# Side-chain choices in a minibinder against a transposase

The target is a transposase, or possibly one domain of it: MREWVCGCCGRWRVSVELIHGRYRYRLVRRYPARFGGGKDVLGEVGTVAELEELLRRLTPLTLADLYEAA

The starting design is a 76-residue minibinder: NLESLLTYKESFRLKAIIELVYYQYAFDPNKPKKISKKEIEKILKAIQEILKRYGKPYLFEVAERRVLKIVKKNNQ

The two are predicted to dock like this:
């Protein structure tokens, strides 16, 4: 699983998941997820353009604000 | 060259854009898998359009070089 995080607060994450032969982008709000806990999945989309719109609508971020998670 | 002039922050942003577009076209940039010329062209065109929207069309040359490096690595 690949993830990108916002550089501002770490609250917002974008993950990529392979579903039925296609990658899907998920915008998630972070709980204490490092312990296998809950995430708040705010949206799931199939294109970068849709991901840009999701970020614009639900966050103060653009793609340019995402960094690869360690 | 232009790549050596990028700040660390600009370089990370460009890497994220490239990788996200790779996934849109069903490719993992980190897994060896051969990519056709037509698929490479789709990836590059999408990256170019994104860079244009962000007012940074001059970074396309760097993006293209990085994509070709990924393609070379993945075709081994």
């Amino acid at each position: 699983m690949r993830e990108w995080v916002c550089g501002c607060c770490g609250r917002w994450r974008v993950s990529v998941e392979l579903i039925h032969g296609r990658y899907r982008y998920r915008l998630v709000r972070r709980y204490p997820a490092r312990f296998g806990g809950g995430k708040d999945v705010l949206g799931e989309v199939g294109t970068v353009a849709e991901l840009e719109e999701l970020l614009r609508r639900l966050t103060p971020l653009t793609l340019a604000d995402l960094y690869e998670a360690a | 060259n232009l790549e050596s002039l990028l700040t660390y922050k600009e370089s990370f942003r460009l890497k994220a854009i490239i990788e996200l577009v790779y996934y849109q076209y069903a490719f993992d940039p980190n897994k060896p898998k051969k990519i056709s010329k037509k698929e490479i062209e789709k990836i590059l065109k999408a990256i170019q359009e994104i860079l244009k929207r962000y007012g940074k069309p001059y970074l396309f040359e760097v993006a293209e070089r990085r994509v070709l490096k990924i393609v070379k690595k993945n075709n081994q």

The target site combines strand residues (including R2, W4, Y23, Y25 and L66 to E68), a helix bearing V48, L51 and E52, and loops at G46 to T47 and T62 to D65. The binder meets it with helix 1 and part of helix 2.

All structures and binding effects here are computed; none of these binders has been made or assayed. Each design is built from, and compared with, the best so far, called the incumbent. Mutations always refer to the binder.

## Y54->E

Binder Y54, in helix 2, touches target T62 and L63 and hydrogen-bonds to E52 and the L63 backbone. What is the net effect of Y54->E on binding?

Essentially none is predicted, and the incumbent stays. The glutamate sits near the like-charged target E52, while binder I50 shifts from target L63 to V48 and binder F12 leaves target Y67. Repacking may offset the lost tyrosine contacts.

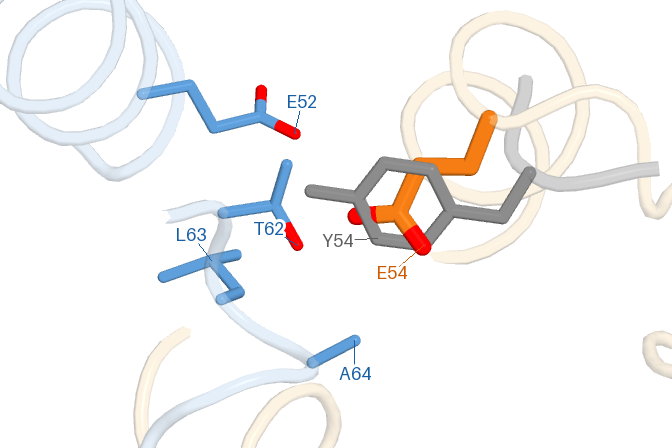
Y54->E beside target E52, T62, L63 and A64, with the old side chain gray, the new one orange and target residues blue. Each close-up shows one of several predicted models, with close polar atoms joined by dashes; the text goes by what most predictions agree on, which may be fewer bonds.

## R53->L

Binder R53, in helix 2, forms a salt bridge with target E52. Is R53->L worth synthesizing for tighter binding?

No, it is predicted to bind far worse, and no reliable bound arrangement emerges. Leucine cannot pair with a carboxylate, so losing the salt bridge is the likely cause.

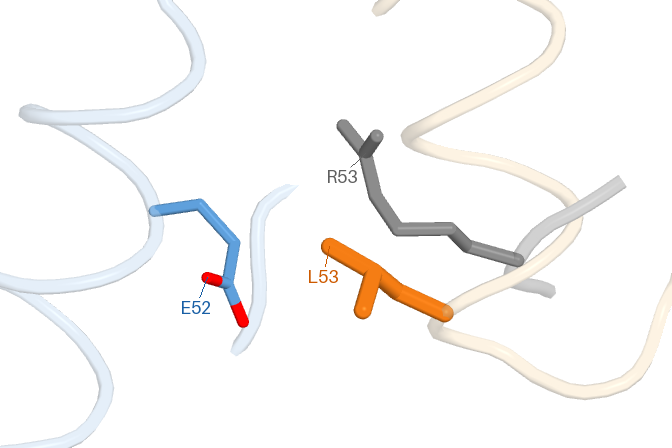
R53->L beside target E52.

## Y54->K

Y54->K removes the tyrosine that reaches target E52, T62 and L63. Is this enhancing, neutral or detrimental?

It is detrimental to predicted affinity, and the binder's placement becomes uncertain. Lysine might seem a natural partner for target E52, yet glutamate fares better here, so simple charge pairing does not explain the result.

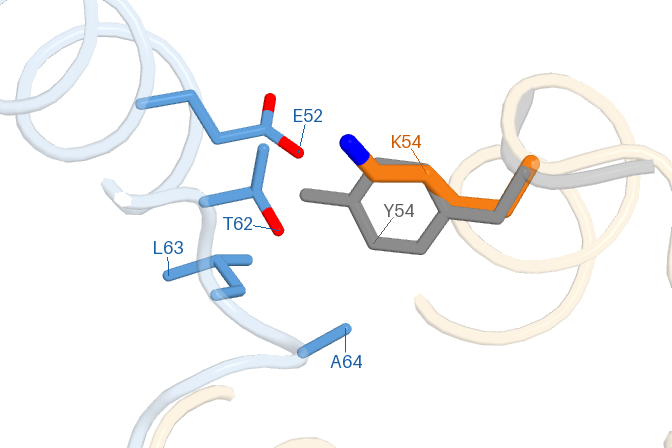
Y54->K laid onto the incumbent's pose, with target E52, T62, L63 and A64.

## F27->G

Binder F27, in the loop after helix 1, only grazes target Y23. What does F27->G do to binding overall?

It brings a large predicted gain, and this design becomes the incumbent. G27 makes only glancing contact with target V16 and Y23, but binder E19 now touches and hydrogen-bonds to target W4, and binder V21 meets target V48. Binder K9 and Y23 give up some contacts. Removing a bulky ring, or freeing the backbone, may let helix 1 settle better.

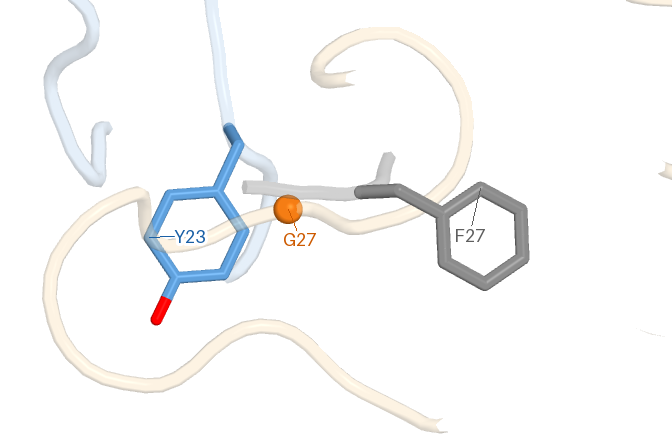
F27->G near target Y23, with the old binder laid onto the new pose.

## L20->V

Binder L20, in helix 1, nestles among target W4, Y25 and L51, and its backbone hydrogen-bonds to Y25. Is L20->V worth making?

No, its predicted binding is far weaker, with no dependable docking. Valine is still hydrophobic, but it is probably too short to fill this pocket, and its branching suits a helix less well.

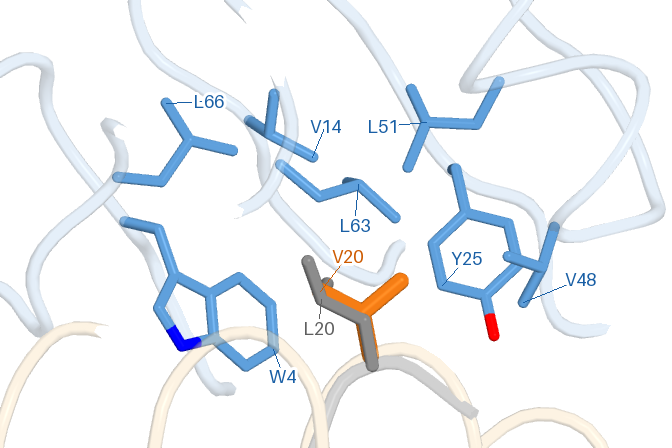
L20->V among target W4, V14, Y25, V48, L51, L63 and L66.

## G27->L

Binder G27 lies at the fringe of target V16 and Y23. Does G27->L enhance affinity, leave it alone or harm it?

The predicted harm is large, so glycine stays. Leucine only brushes target Y23. Binder Y23 gains contacts, but binder E19 loses target W4 and binder A16 loses target L66. As with phenylalanine, a bulky residue here seems to alter how helix 1 sits.

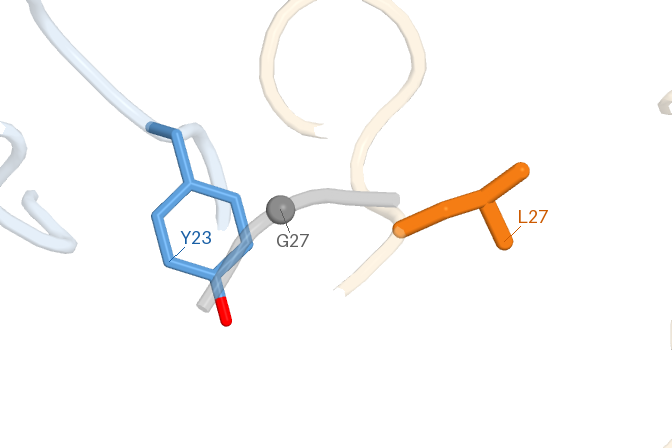
G27->L near target Y23.

## E19->T

Binder E19, in helix 1, touches and hydrogen-bonds to target W4 but lies near the like-charged target E68. What is the net effect of E19->T?

Predicted binding is about the same, and E19 is kept. Threonine preserves both interactions with target W4 and rests against E68. Relief of repulsion may be offset by losses elsewhere, including the contact between binder L20 and target L51.

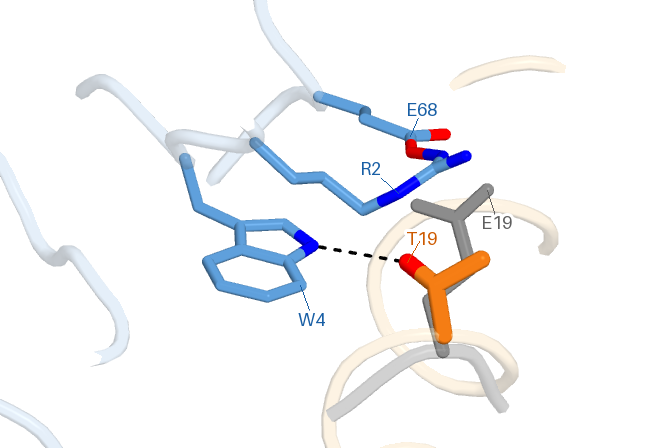
E19->T with target R2, W4 and E68.

## R13->L

Binder R13, in helix 1, lies against target A64, L66 and Y67 and shares a backbone-to-backbone hydrogen bond with A64. Does R13->L merit synthesis?

Yes, probably: it is predicted to bind better and becomes the incumbent. Leucine touches target L63 and A64, and binder Y23 regains target R2 and V16, though some contacts go, including binder E19's hydrogen bond to target W4. This largely nonpolar patch may prefer a smaller, uncharged side chain.

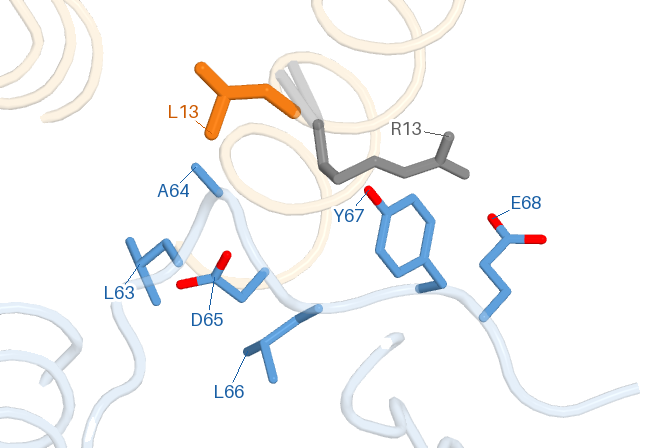
R13->L along target L63 to E68.

## V21->S

Binder V21, in helix 1, leans on target V48. Is V21->S enhancing, neutral or detrimental?

It is strongly detrimental in the prediction, which yields no trustworthy complex. Small, polar serine probably cannot replace the hydrophobic contact between the valines.

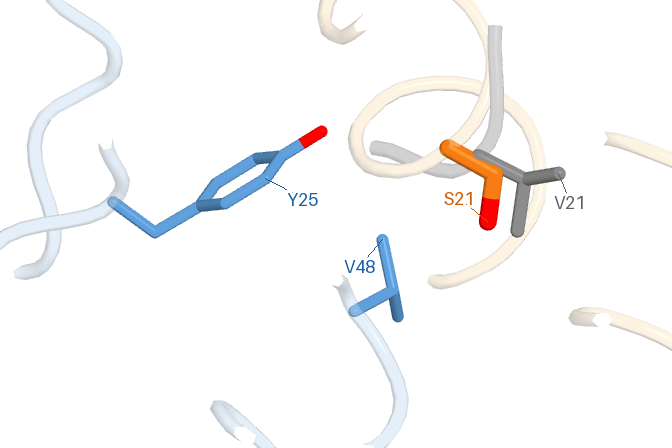
V21->S near target Y25 and V48.

## L20->Y, I50->K and Y54->L

Binder L20 contacts target W4, Y25 and L51. In helix 2, binder I50 touches target V48, and binder Y54 covers target T62 to A64. What is the net effect of combining L20->Y, I50->K and Y54->L?

A large loss is predicted, with the binding mode unresolved. Tyrosine may crowd the pocket, lysine brings charge to a nonpolar contact, and leucine lacks a hydrogen-bonding hydroxyl. This design cannot apportion the blame.

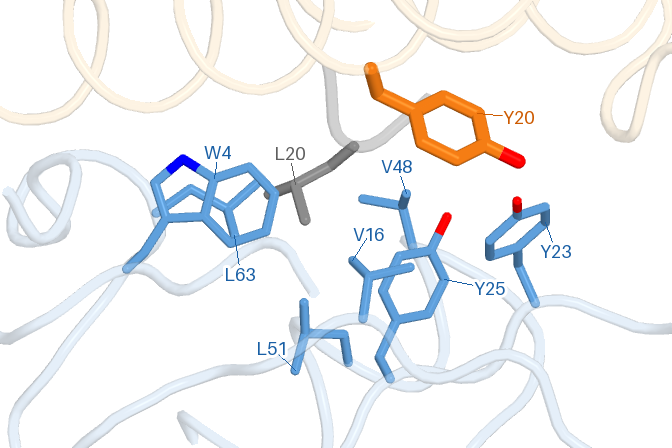
L20->Y laid onto the incumbent's pose, among target residues including W4, Y25 and L51.

## I17->E, L20->T and D28->Q

Binder I17, in helix 1, skims target L63; binder L20 sits against target W4, Y25 and L51; and binder D28, in the loop, grazes target Y23. Is a design with I17->E, L20->T and D28->Q worth synthesizing?

No, it is expected to bind far worse and cannot be placed reliably. Making the hydrophobic face of helix 1 more polar is a plausible cause, though no mutation is isolated.

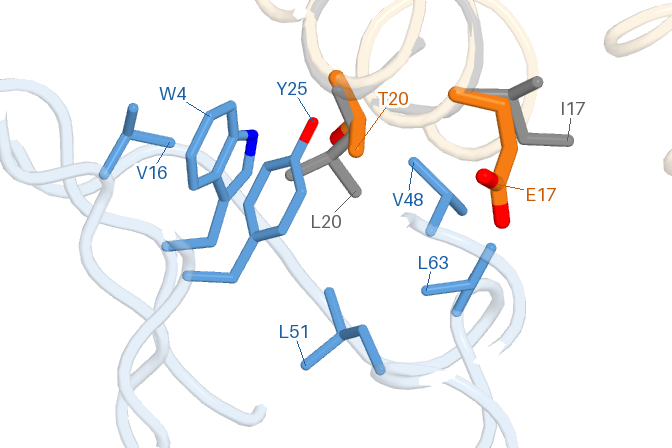
L20->T and I17->E laid onto the incumbent's pose, near target residues including W4, Y25, L51 and L63.

## Q24->S

Binder Q24, in helix 1, touches target T47 and hydrogen-bonds to the target V48 backbone, while its own backbone bonds to target Y25. How should Q24->S be classed: helpful, neutral or harmful?

It is very harmful to computed affinity, and the bound geometry is uncertain. Serine is polar too, but probably too short to reach the backbone of target V48.

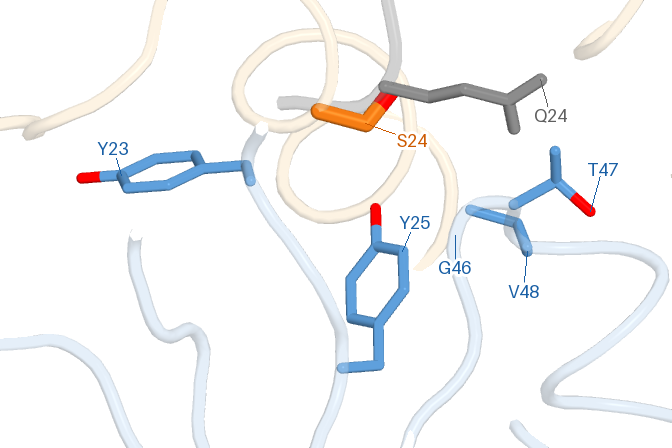
Q24->S with target Y23, Y25, G46, T47 and V48.

## I50->K

Binder I50 makes a nonpolar contact with target V48. What is the net effect of I50->K alone?

The result is a large predicted loss. Lysine still touches target V48 and even forms a salt bridge with E52, but binder V21 loses its hold on target V48. The new ion pair may not repay the cost of disturbing this hydrophobic cluster.

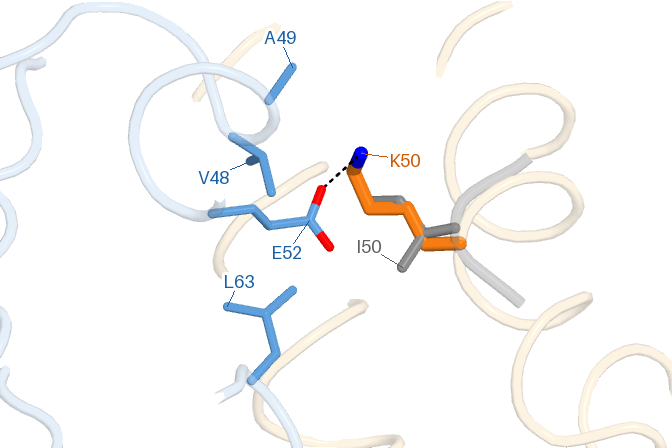
I50->K beside target V48, A49, E52 and L63.

## K9->I, V21->D and Q24->F

Along helix 1, binder K9 brushes target Y67, binder V21 touches target V48, and binder Q24 engages target Y25, T47 and V48. Is the combination of K9->I, V21->D and Q24->F worth making?

No, far weaker binding is predicted, without a credible docked structure. Aspartate may bury a charge, and a phenylalanine side chain cannot replace glutamine's hydrogen bond, but the separate effects are unknown.

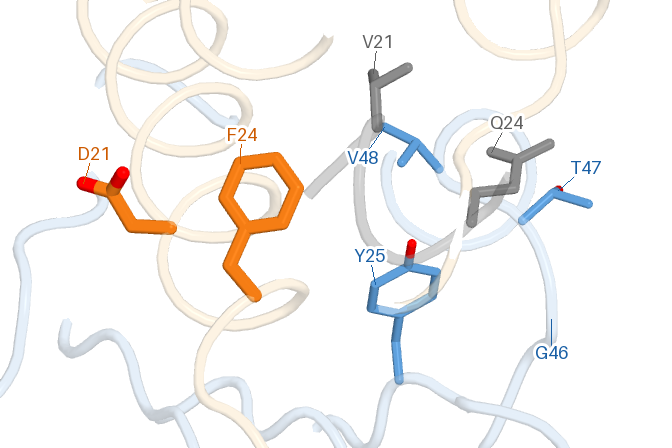
Q24->F and V21->D laid onto the incumbent's pose, with target Y25, G46, T47 and V48.

## F12->Q, Q24->E and Q48->E

Binder F12, in helix 1, rests on target Y67; binder Q24 meets target Y25, T47 and V48; and binder Q48, in helix 2, has no lasting partner on the target. Are F12->Q, Q24->E and Q48->E together enhancing, neutral or detrimental?

They are predicted to be neutral, and none is carried forward. Binder Q12 still touches target Y67 and binder E24 keeps the contacts of Q24, though binder Y54 loses its packing against target L63. Similar reach may explain the tolerance.

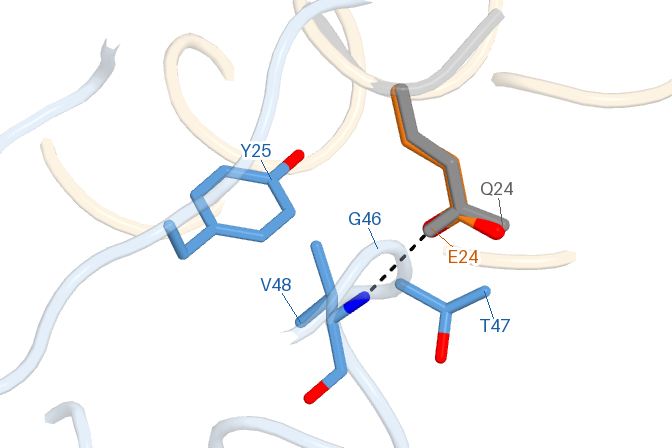
Q24->E with target Y25, G46, T47 and V48.

## F12->K

F12->K replaces the ring that lies against target Y67. What is the net effect on binding?

Predicted binding falls sharply, and the binder finds no well-defined position. Since glutamine is tolerated in the previous design, the positive charge is a likelier cause than the missing ring.

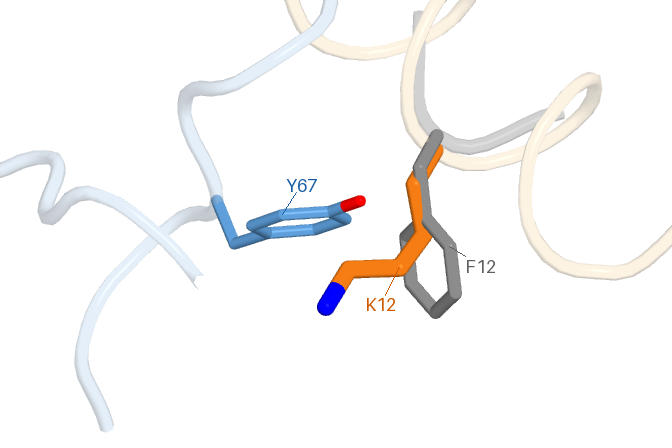
F12->K beside target Y67.

## F12->Q, L13->S and E39->T

Binder F12 touches target Y67, binder L13 touches target L63 and A64, and binder E39, in helix 2, makes no consistent contact with the target. Is a design with F12->Q, L13->S and E39->T worth synthesizing?

Yes, likely so: predicted binding improves, and it becomes the incumbent. Binder Q12 keeps target Y67, and binder S13 hydrogen-bonds to the target A64 backbone. Binder I17 and I50 gain contact with target L63, while binder L20 loses target L51. A small residue at position 13 may let the target loop fit more closely, but no single mutation can take the credit.

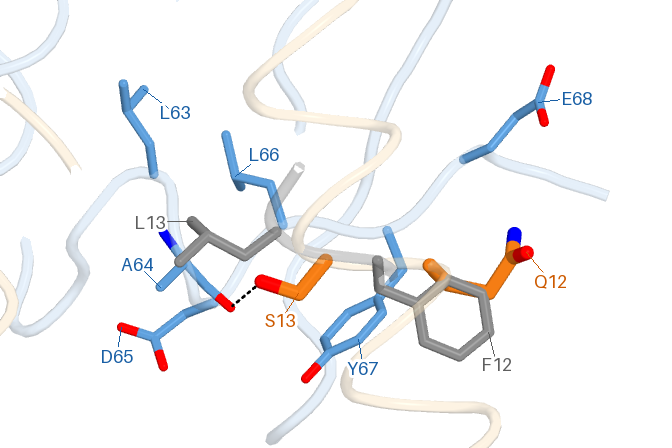
L13->S and F12->Q along target L63 to E68.

## The design with F12->Q, R13->S, F27->G and E39->T

This incumbent is the best overall, with a confidently modelled interface and far better predicted binding than the start. Its sequence is: NLESLLTYKESQSLKAIIELVYYQYAGDPNKPKKISKKTIEKILKAIQEILKRYGKPYLFEVAERRVLKIVKKNNQ

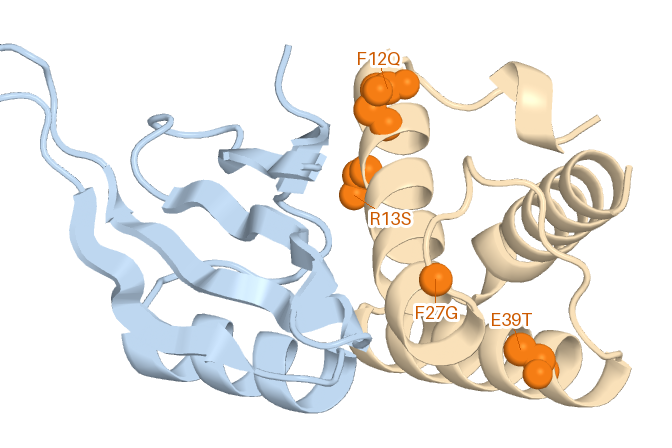
The whole final complex, with the target pale blue, the binder pale orange and side chains that differ from the start as orange spheres.

## What this target wants from a binder

The predictions favor a hydrophobic center: binder L20 against target W4 and Y25, binder V21 against target V48, and binder I17 and I50 against target L63. Binder Y23 also makes broad contact with the target strands, though it is never varied.

Around that center, they favor polar side chains with enough reach: glutamine, or perhaps glutamate, at binder position 24 for the target V48 backbone, and arginine at 53 for target E52. Glycine does best at binder position 27, and smaller, uncharged residues fare better than arginine at 13. There is more latitude at binder positions 12 (phenylalanine or glutamine), 19 (glutamate or threonine) and 54 (tyrosine or glutamate).

On the binder, the predictions disfavor shortening L20 or Q24, making V21 polar, replacing R53 with leucine, adding bulk at 27, and placing lysine at 12, 50 or 54, even where a salt bridge looks within reach.